# Side-chain swaps in a minibinder against TusC

The target was the sulfurtransferase complex subunit TusC from *Pseudoalteromonas*.

Target sequence: MSENILVINHTAPFDGANIREGLDMALIFAALDQNVSWLFKGPAVLALKAGNNASHLGMKNYFKQLKTLEIYDVEQIYVCAEAMSQFDLTTDDLNIDAQLLTLDAQQALLQQQDKVVSL

Starting binder: SPPFTEEELRELSAYLAERSQGASAEALEALAEMILKARAKVRRLRKEIGDEGALEREVREILFLLARVMKKMFSPETVEEQIDQLFDAFMNQ

All structures and changes in binding described here were computed, and none was measured.

## The polar edge at target Glu3 and Lys115

Phe4Tyr left predicted binding unchanged from the starting design. In the binder's N-terminal loop, Phe4 had no lasting contact with the target, and tyrosine only grazed target Glu3 and Lys115, probably too lightly to matter. The starting design remained the current lead.

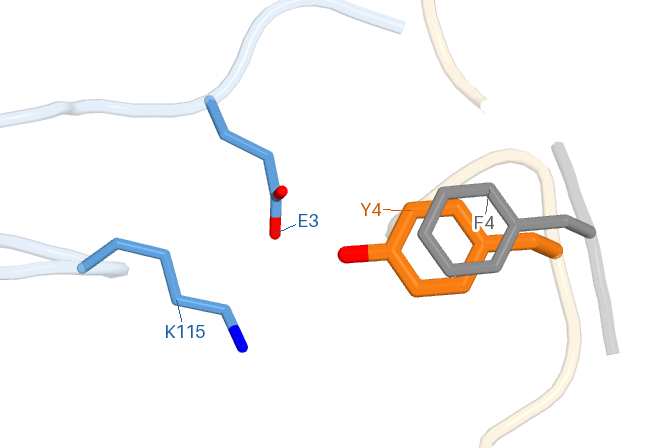
Phe4Tyr near target Glu3 and Lys115, with the old side chain gray, the new one orange and target residues blue. Throughout, dashed lines are the polar contacts of just the one model drawn; only those that persist from model to model count as bonds in the text.

Glu33Asp with Arg68Tyr scored level with the current lead and was not kept. On binder helix 2, the shorter Asp33 retained both the salt bridge to target Lys115 and the proximity to negatively charged target Glu3. On helix 3, Tyr68 still lay against target Asp24 but could not replace arginine's salt bridge. Binder Lys37 also lost its hydrogen bond to target Gln34, so neither bond appeared essential.

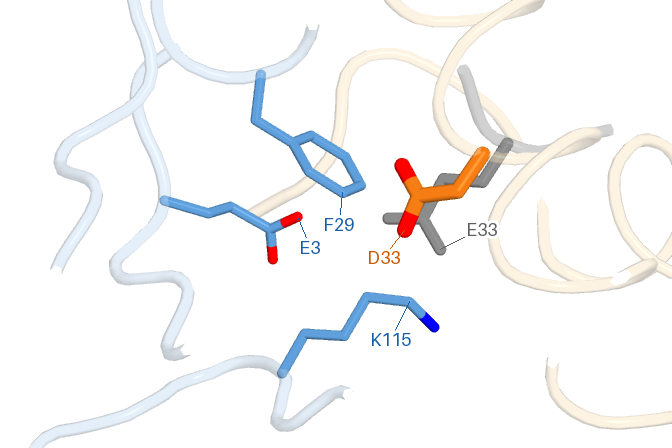
Glu33Asp beside target Glu3, Phe29 and Lys115.

Lys37His with Glu61Met also left predicted binding unchanged and was set aside. On helix 2, His37 traded lysine's salt bridge to target Glu3 for a hydrogen bond, kept the bond to Gln34 and added packing against Glu3 and Leu32. On helix 3, Met61 gave up glutamate's hydrogen bond to target Tyr72. Elsewhere, binder Glu26 bonded to the backbone of target Ser118, and binder Lys72 paired with target Asp24. Gains and losses may have cancelled.

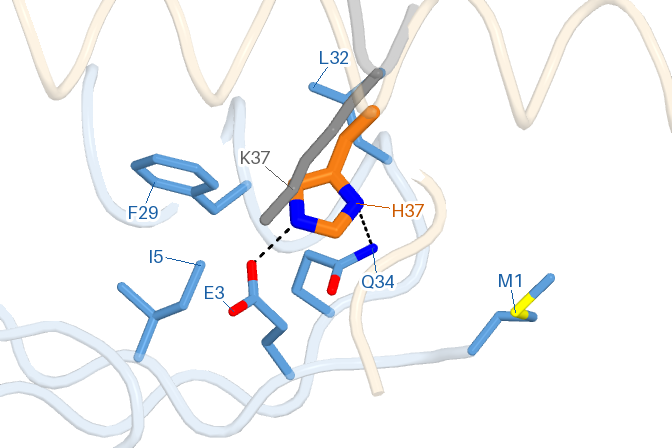
Lys37His among target Glu3, Phe29, Leu32 and Gln34.

## The target helix around Ile28

Met34Phe with Arg68Lys scored far below the current lead. Met34, on helix 2, had rested against target Met25, Ile28 and Phe29, while Arg68 paired with target Asp24. The mutant could not be placed reliably on the target. Since lysine preserves the charge, a rigid ring crowding position 34 seemed the likelier cause, though the swaps were not separated.

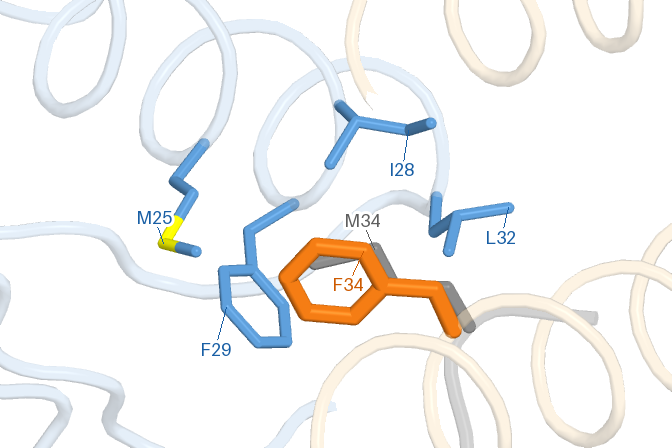
Met34Phe facing target Met25, Ile28, Phe29 and Leu32.

Glu26Lys with Leu65Ile was strongly disfavored by the calculation. Glu26, on helix 2, had only brushed target Val116, whereas Leu65, on helix 3, had packed against target Leu27 and Ile28. No dependable model of the complex emerged to show whether the charge reversal or isoleucine's branch near the backbone was responsible.

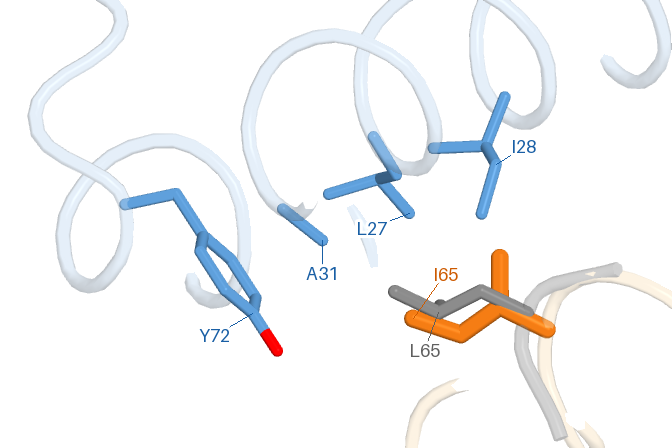
Leu65Ile near target Leu27, Ile28, Ala31 and Tyr72.

Leu65Tyr with Leu66Tyr greatly reduced predicted binding. These neighboring leucines had both covered target Ile28, and without them the binder's position was uncertain. Two flat rings with polar hydroxyls may have fitted this aliphatic surface poorly.

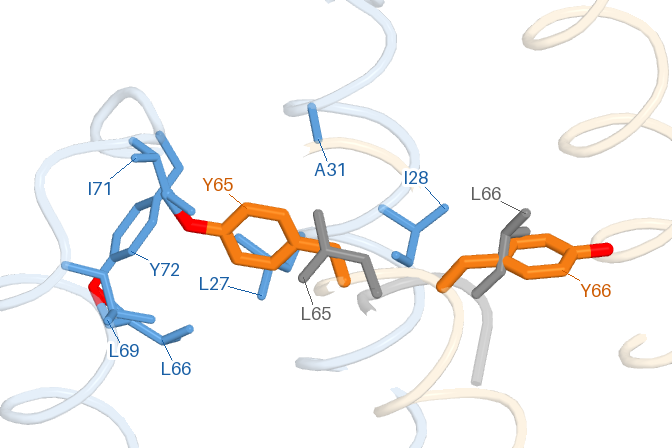
Leu65Tyr and Leu66Tyr around target Leu27, Ile28, Ala31 and Tyr72.

Met34Tyr with Ala38Met also scored far below the current lead. Met34 had lain on the target's nonpolar patch, and Ala38, one turn along helix 2, had just reached target Leu32. The mutant had no trustworthy bound arrangement. Both swaps added bulk to the same face, which could have held the helices apart.

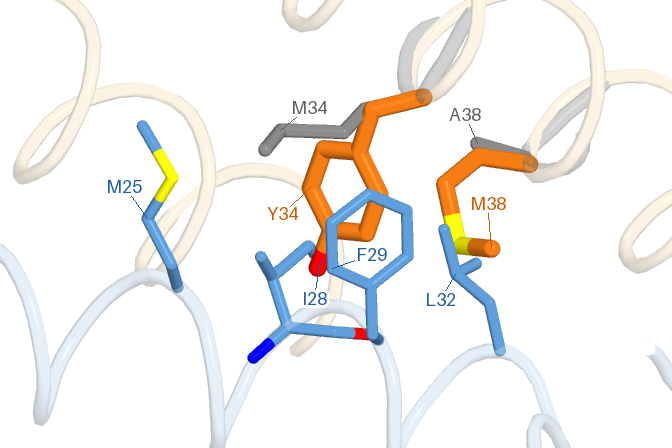
Met34Tyr and Ala38Met laid onto the earlier design's pose, with target Met25, Ile28, Phe29 and Leu32.

Predicted binding fell sharply for Leu65Met with Arg68Tyr. The original residues had contacted target Leu27, Ile28 and Asp24, but the new contacts could not be assigned. Tyr68 had been tolerated alongside Asp33, so suspicion fell on Met65, which is nonpolar but lacks leucine's branched shape.

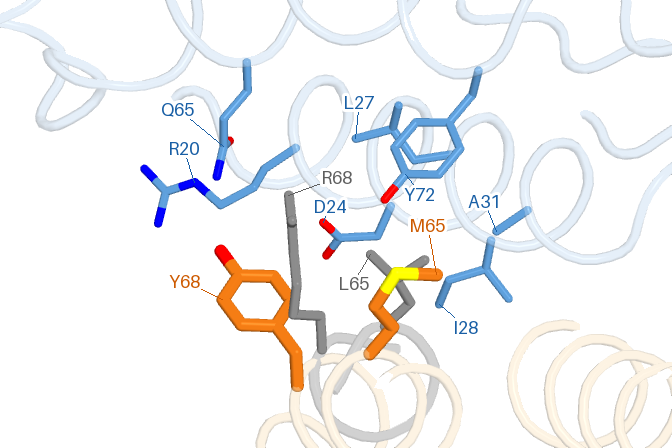
Leu65Met and Arg68Tyr with target Asp24, Leu27, Ile28 and Gln65.

The calculation strongly disfavored Ser1Thr with Leu66His and gave no reliable placement. Ser1, at the binder's tip, had hardly met target Met1. The more plausible cause was a polar histidine replacing the leucine that covered target Ile28.

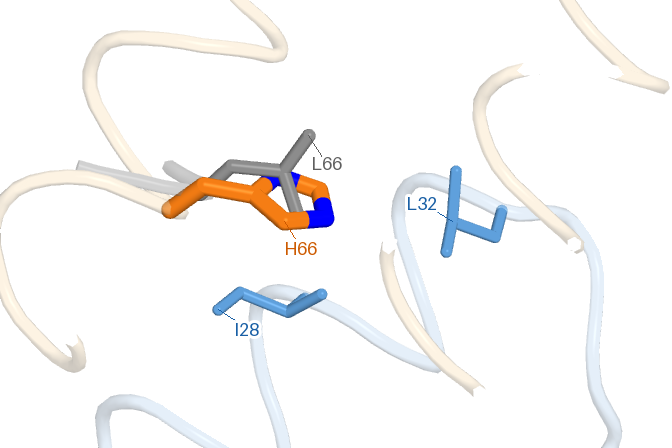
Leu66His next to target Ile28 and Leu32.

Leu65Phe, made alone, scored far below the current lead. Leucine's packing against target Leu27 and Ile28 gave way to an ill-defined complex. This mutant isolated position 65 and suggested that shape mattered there, since phenylalanine is also hydrophobic.

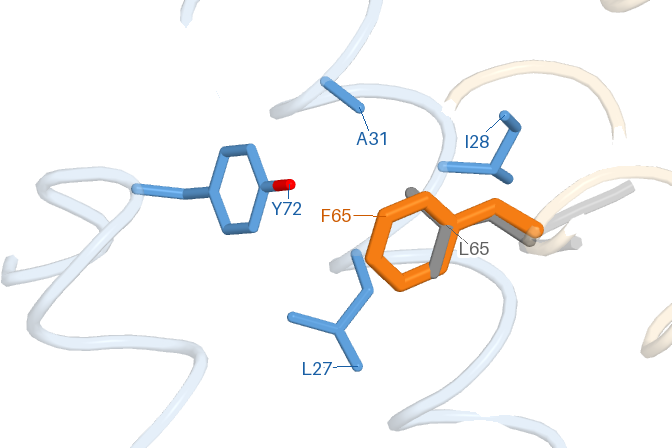
Leu65Phe beside target Leu27, Ile28, Ala31 and Tyr72.

Arg44Phe with Leu66Phe greatly reduced predicted binding, again without a credible bound structure. The first swap removed a salt bridge from helix 2 to target Asp33, and the second put a ring where leucine had met target Ile28. Either could have accounted for the drop, and the starting design remained the current lead.

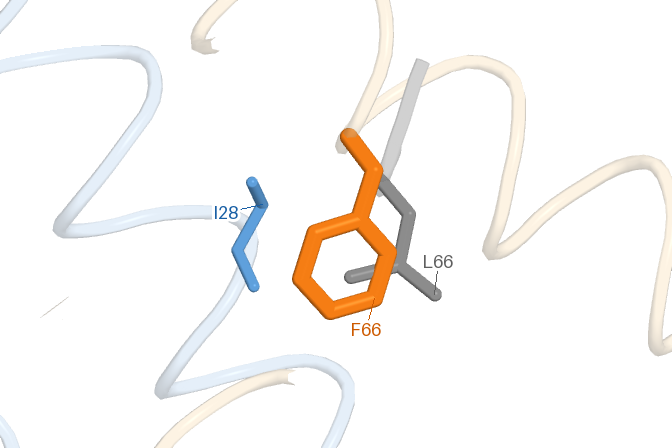
Leu66Phe with target Ile28.

## The surface from target Met25 to Gln34

Phe4Tyr with Lys37Leu improved predicted binding and became the current lead. Leu37 gave up lysine's salt bridge to target Glu3 and hydrogen bond to Gln34, and lay against Phe29, Leu32 and Gln34. Binder Glu26 gained packing against target Val117 and a hydrogen bond to the Ser118 backbone. Tyr4 only skimmed target Glu3 and had been neutral alone, so Leu37 probably supplied the gain. Covering nonpolar side chains can be worth more than polar bonds that compete with water.

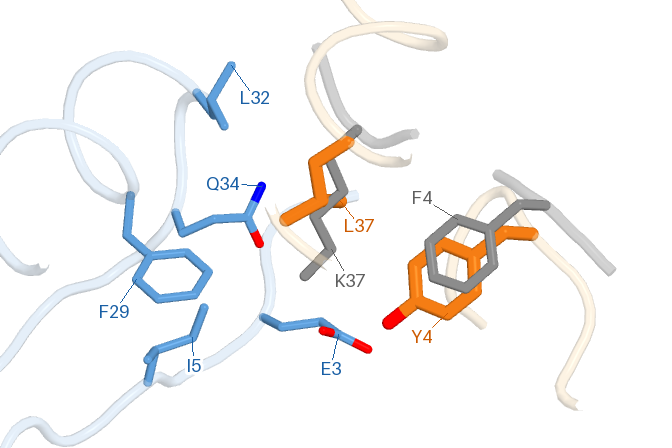
Lys37Leu and Phe4Tyr with target Glu3, Phe29, Leu32 and Gln34.

Leu37Ile with Lys41Val scored far below this new lead and was dropped. Lys41, on helix 2, had hydrogen-bonded to the backbone of target Ala31, lain along Leu32 and formed a salt bridge with Asp33. Valine's side chain can make neither polar bond, and isoleucine could have disturbed the fit against target Phe29 and Leu32. Both are also poorer helix formers than the residues they replaced. The modelled complex was too uncertain to distinguish these explanations.

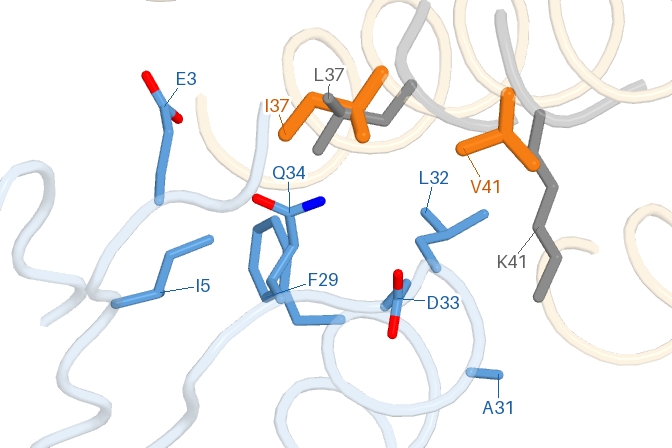
Leu37Ile and Lys41Val along target Phe29, Ala31, Leu32, Asp33 and Gln34.

Met34Ala with Val59Ile was favored by the calculation, and both swaps were carried forward. Where methionine had reached target Met25, Ile28 and Phe29, alanine packed only against Phe29 in this model. However, binder Ala30, Leu65 and Val69 gained contacts with target Met25, Leu27 and Ile28, respectively. A smaller residue may have let both helices settle closer, consistent with the poor showing of mutants with rings at position 34. Position 59, on helix 3, had no persistent target contact before or after, but an indirect contribution could not be excluded.

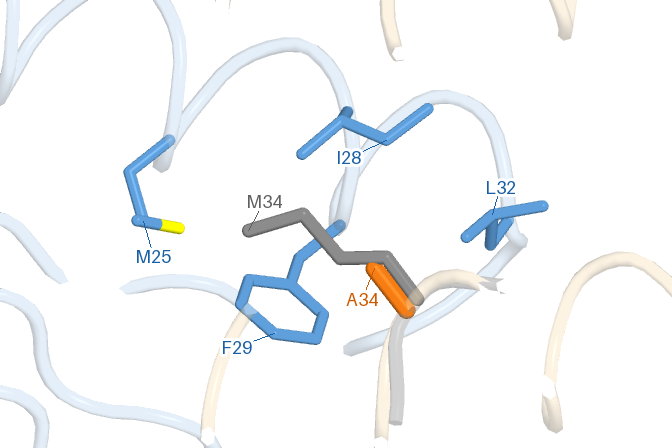
Met34Ala opposite target Met25, Ile28, Phe29 and Leu32.

## The charged patch at target Arg20, Glu21 and Asp24

Lys72His scored above the current lead and replaced it. On helix 3, lysine had simply rested against target Glu21. Histidine kept that contact, added packing against Arg20 and hydrogen-bonded to Asp24, although binder Leu65 lost touch with target Leu27. A compact, largely neutral ring may suit this patch of mixed charge better than a flexible cation near an arginine.

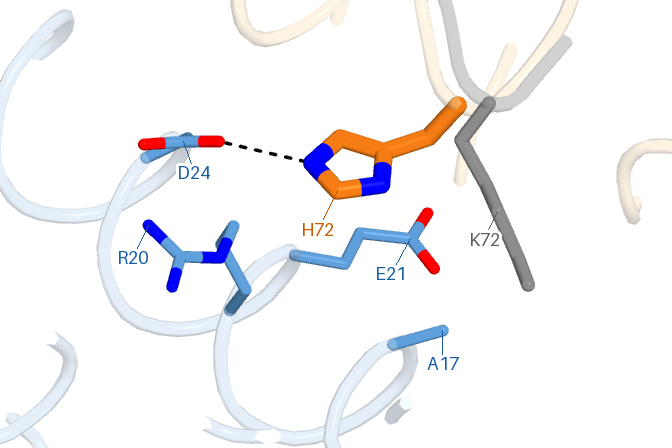
Lys72His among target Ala17, Arg20, Glu21 and Asp24.

## The target's C-terminal strand and the flanks of its helix

Glu26Gln with Glu29Asp left predicted binding unchanged and was not adopted. Gln26 kept the hydrogen bond to the backbone of target Ser118 but lost packing against Val117 and Ser118. Nearby on helix 2, Asp29 preserved glutamate's salt bridge to target Lys115. Retaining these polar links was apparently enough.

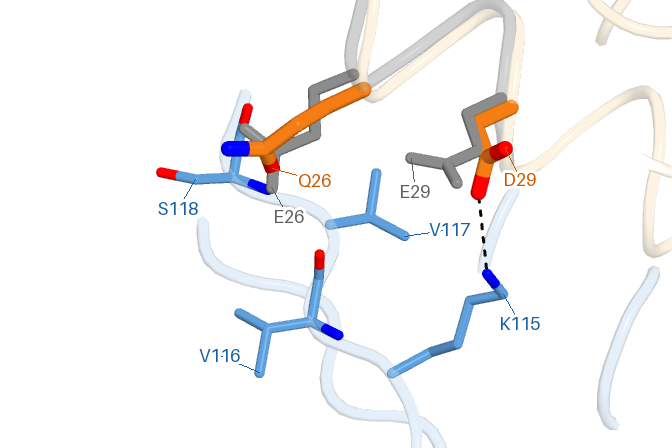
Glu26Gln and Glu29Asp along target Lys115, Val116, Val117 and Ser118.

Glu26Trp with Leu65Trp scored below the current lead. Trp26 lost the backbone hydrogen bond and the packing along the target strand, scarcely reaching Ser118. Trp65 kept leucine's contacts with target Ile28 and Tyr72, added Leu27 and Thr68, and hydrogen-bonded to Tyr72, so a large ring could be accommodated here. Yet binder Ala34 lost a contact with target Ile28 that it made in the current lead. The cost may have come from the loosened strand, from altered central packing or from both.

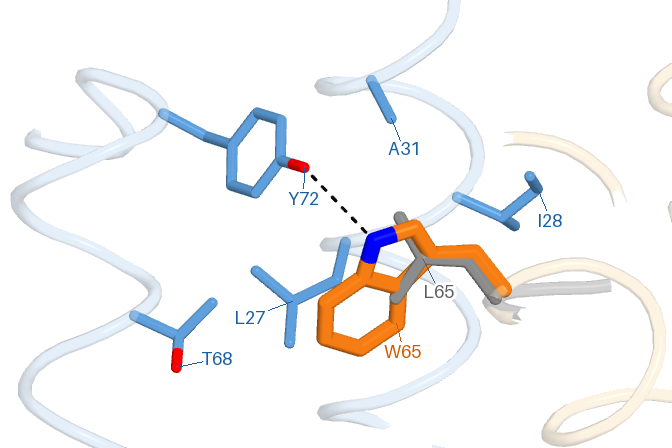
Leu65Trp with target Leu27, Ile28, Thr68 and Tyr72.

Lys41Met with Val69Met reduced predicted binding. Met41 lay against target Leu32 and Asp33 but lacked lysine's bonds to Ala31 and Asp33. On helix 3, Val69 had touched target Asp24, Met25 and Ile28, whereas methionine reached only Met25. Binder Ala34 also lost target Ile28, and binder Arg68 lost its hydrogen bond to target Gln65. Both swaps shed contacts, so neither could be blamed alone.

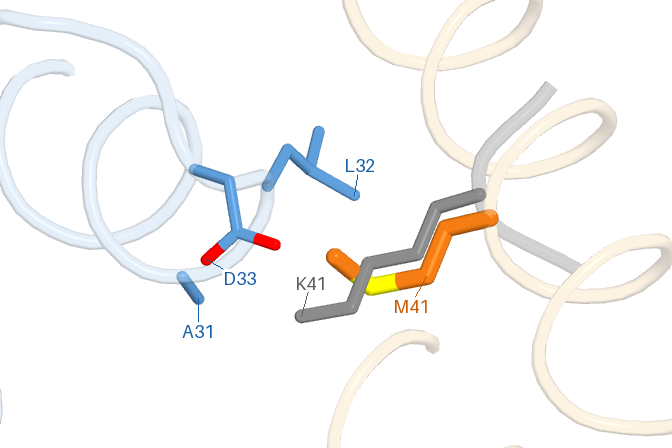
Lys41Met beside target Ala31, Leu32 and Asp33.

## The whole interface

The best design in the series carried Phe4Tyr, Met34Ala, Lys37Leu, Val59Ile and Lys72His. It scored far above the starting design, and its interface was predicted with confidence.

Final binder: SPPYTEEELRELSAYLAERSQGASAEALEALAEAILLARAKVRRLRKEIGDEGALEREIREILFLLARVMKHMFSPETVEEQIDQLFDAFMNQ

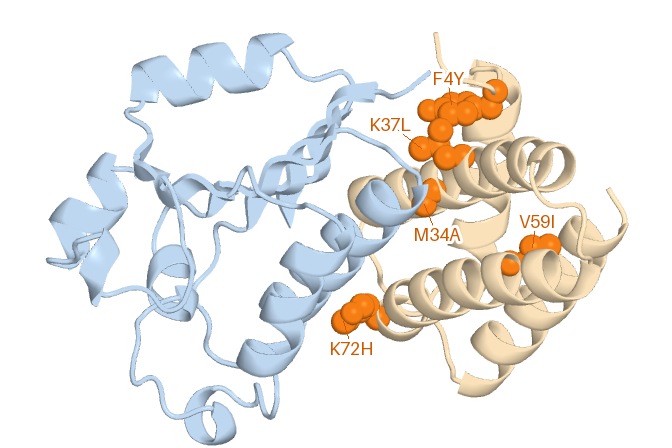
The final complex, with the target pale blue, the binder pale orange and side chains that differ from the start as orange spheres.

The predictions favored close nonpolar packing over target Met25, Ile28, Phe29 and Leu32. On the binder, that meant small residues at 30, 34 and 38, leucines at 37, 65 and 66, and valine at 69. Around this center, the best design used His72 and Arg68 against target Asp24, Lys41 and Arg44 against target Asp33, acids at 29 and 33 against target Lys115, and a side chain at 26 that could hydrogen-bond to the target backbone.

The calculation disfavored every mutant that replaced binder Leu65, Leu66 or Lys41, or put an aromatic ring at 34. Most of that evidence came from paired swaps, so it is firmest for Leu65. Overall, the predictions favored compact, well-fitted side chains at the center and polar partners at the rim, with added bulk near target Ile28 best avoided.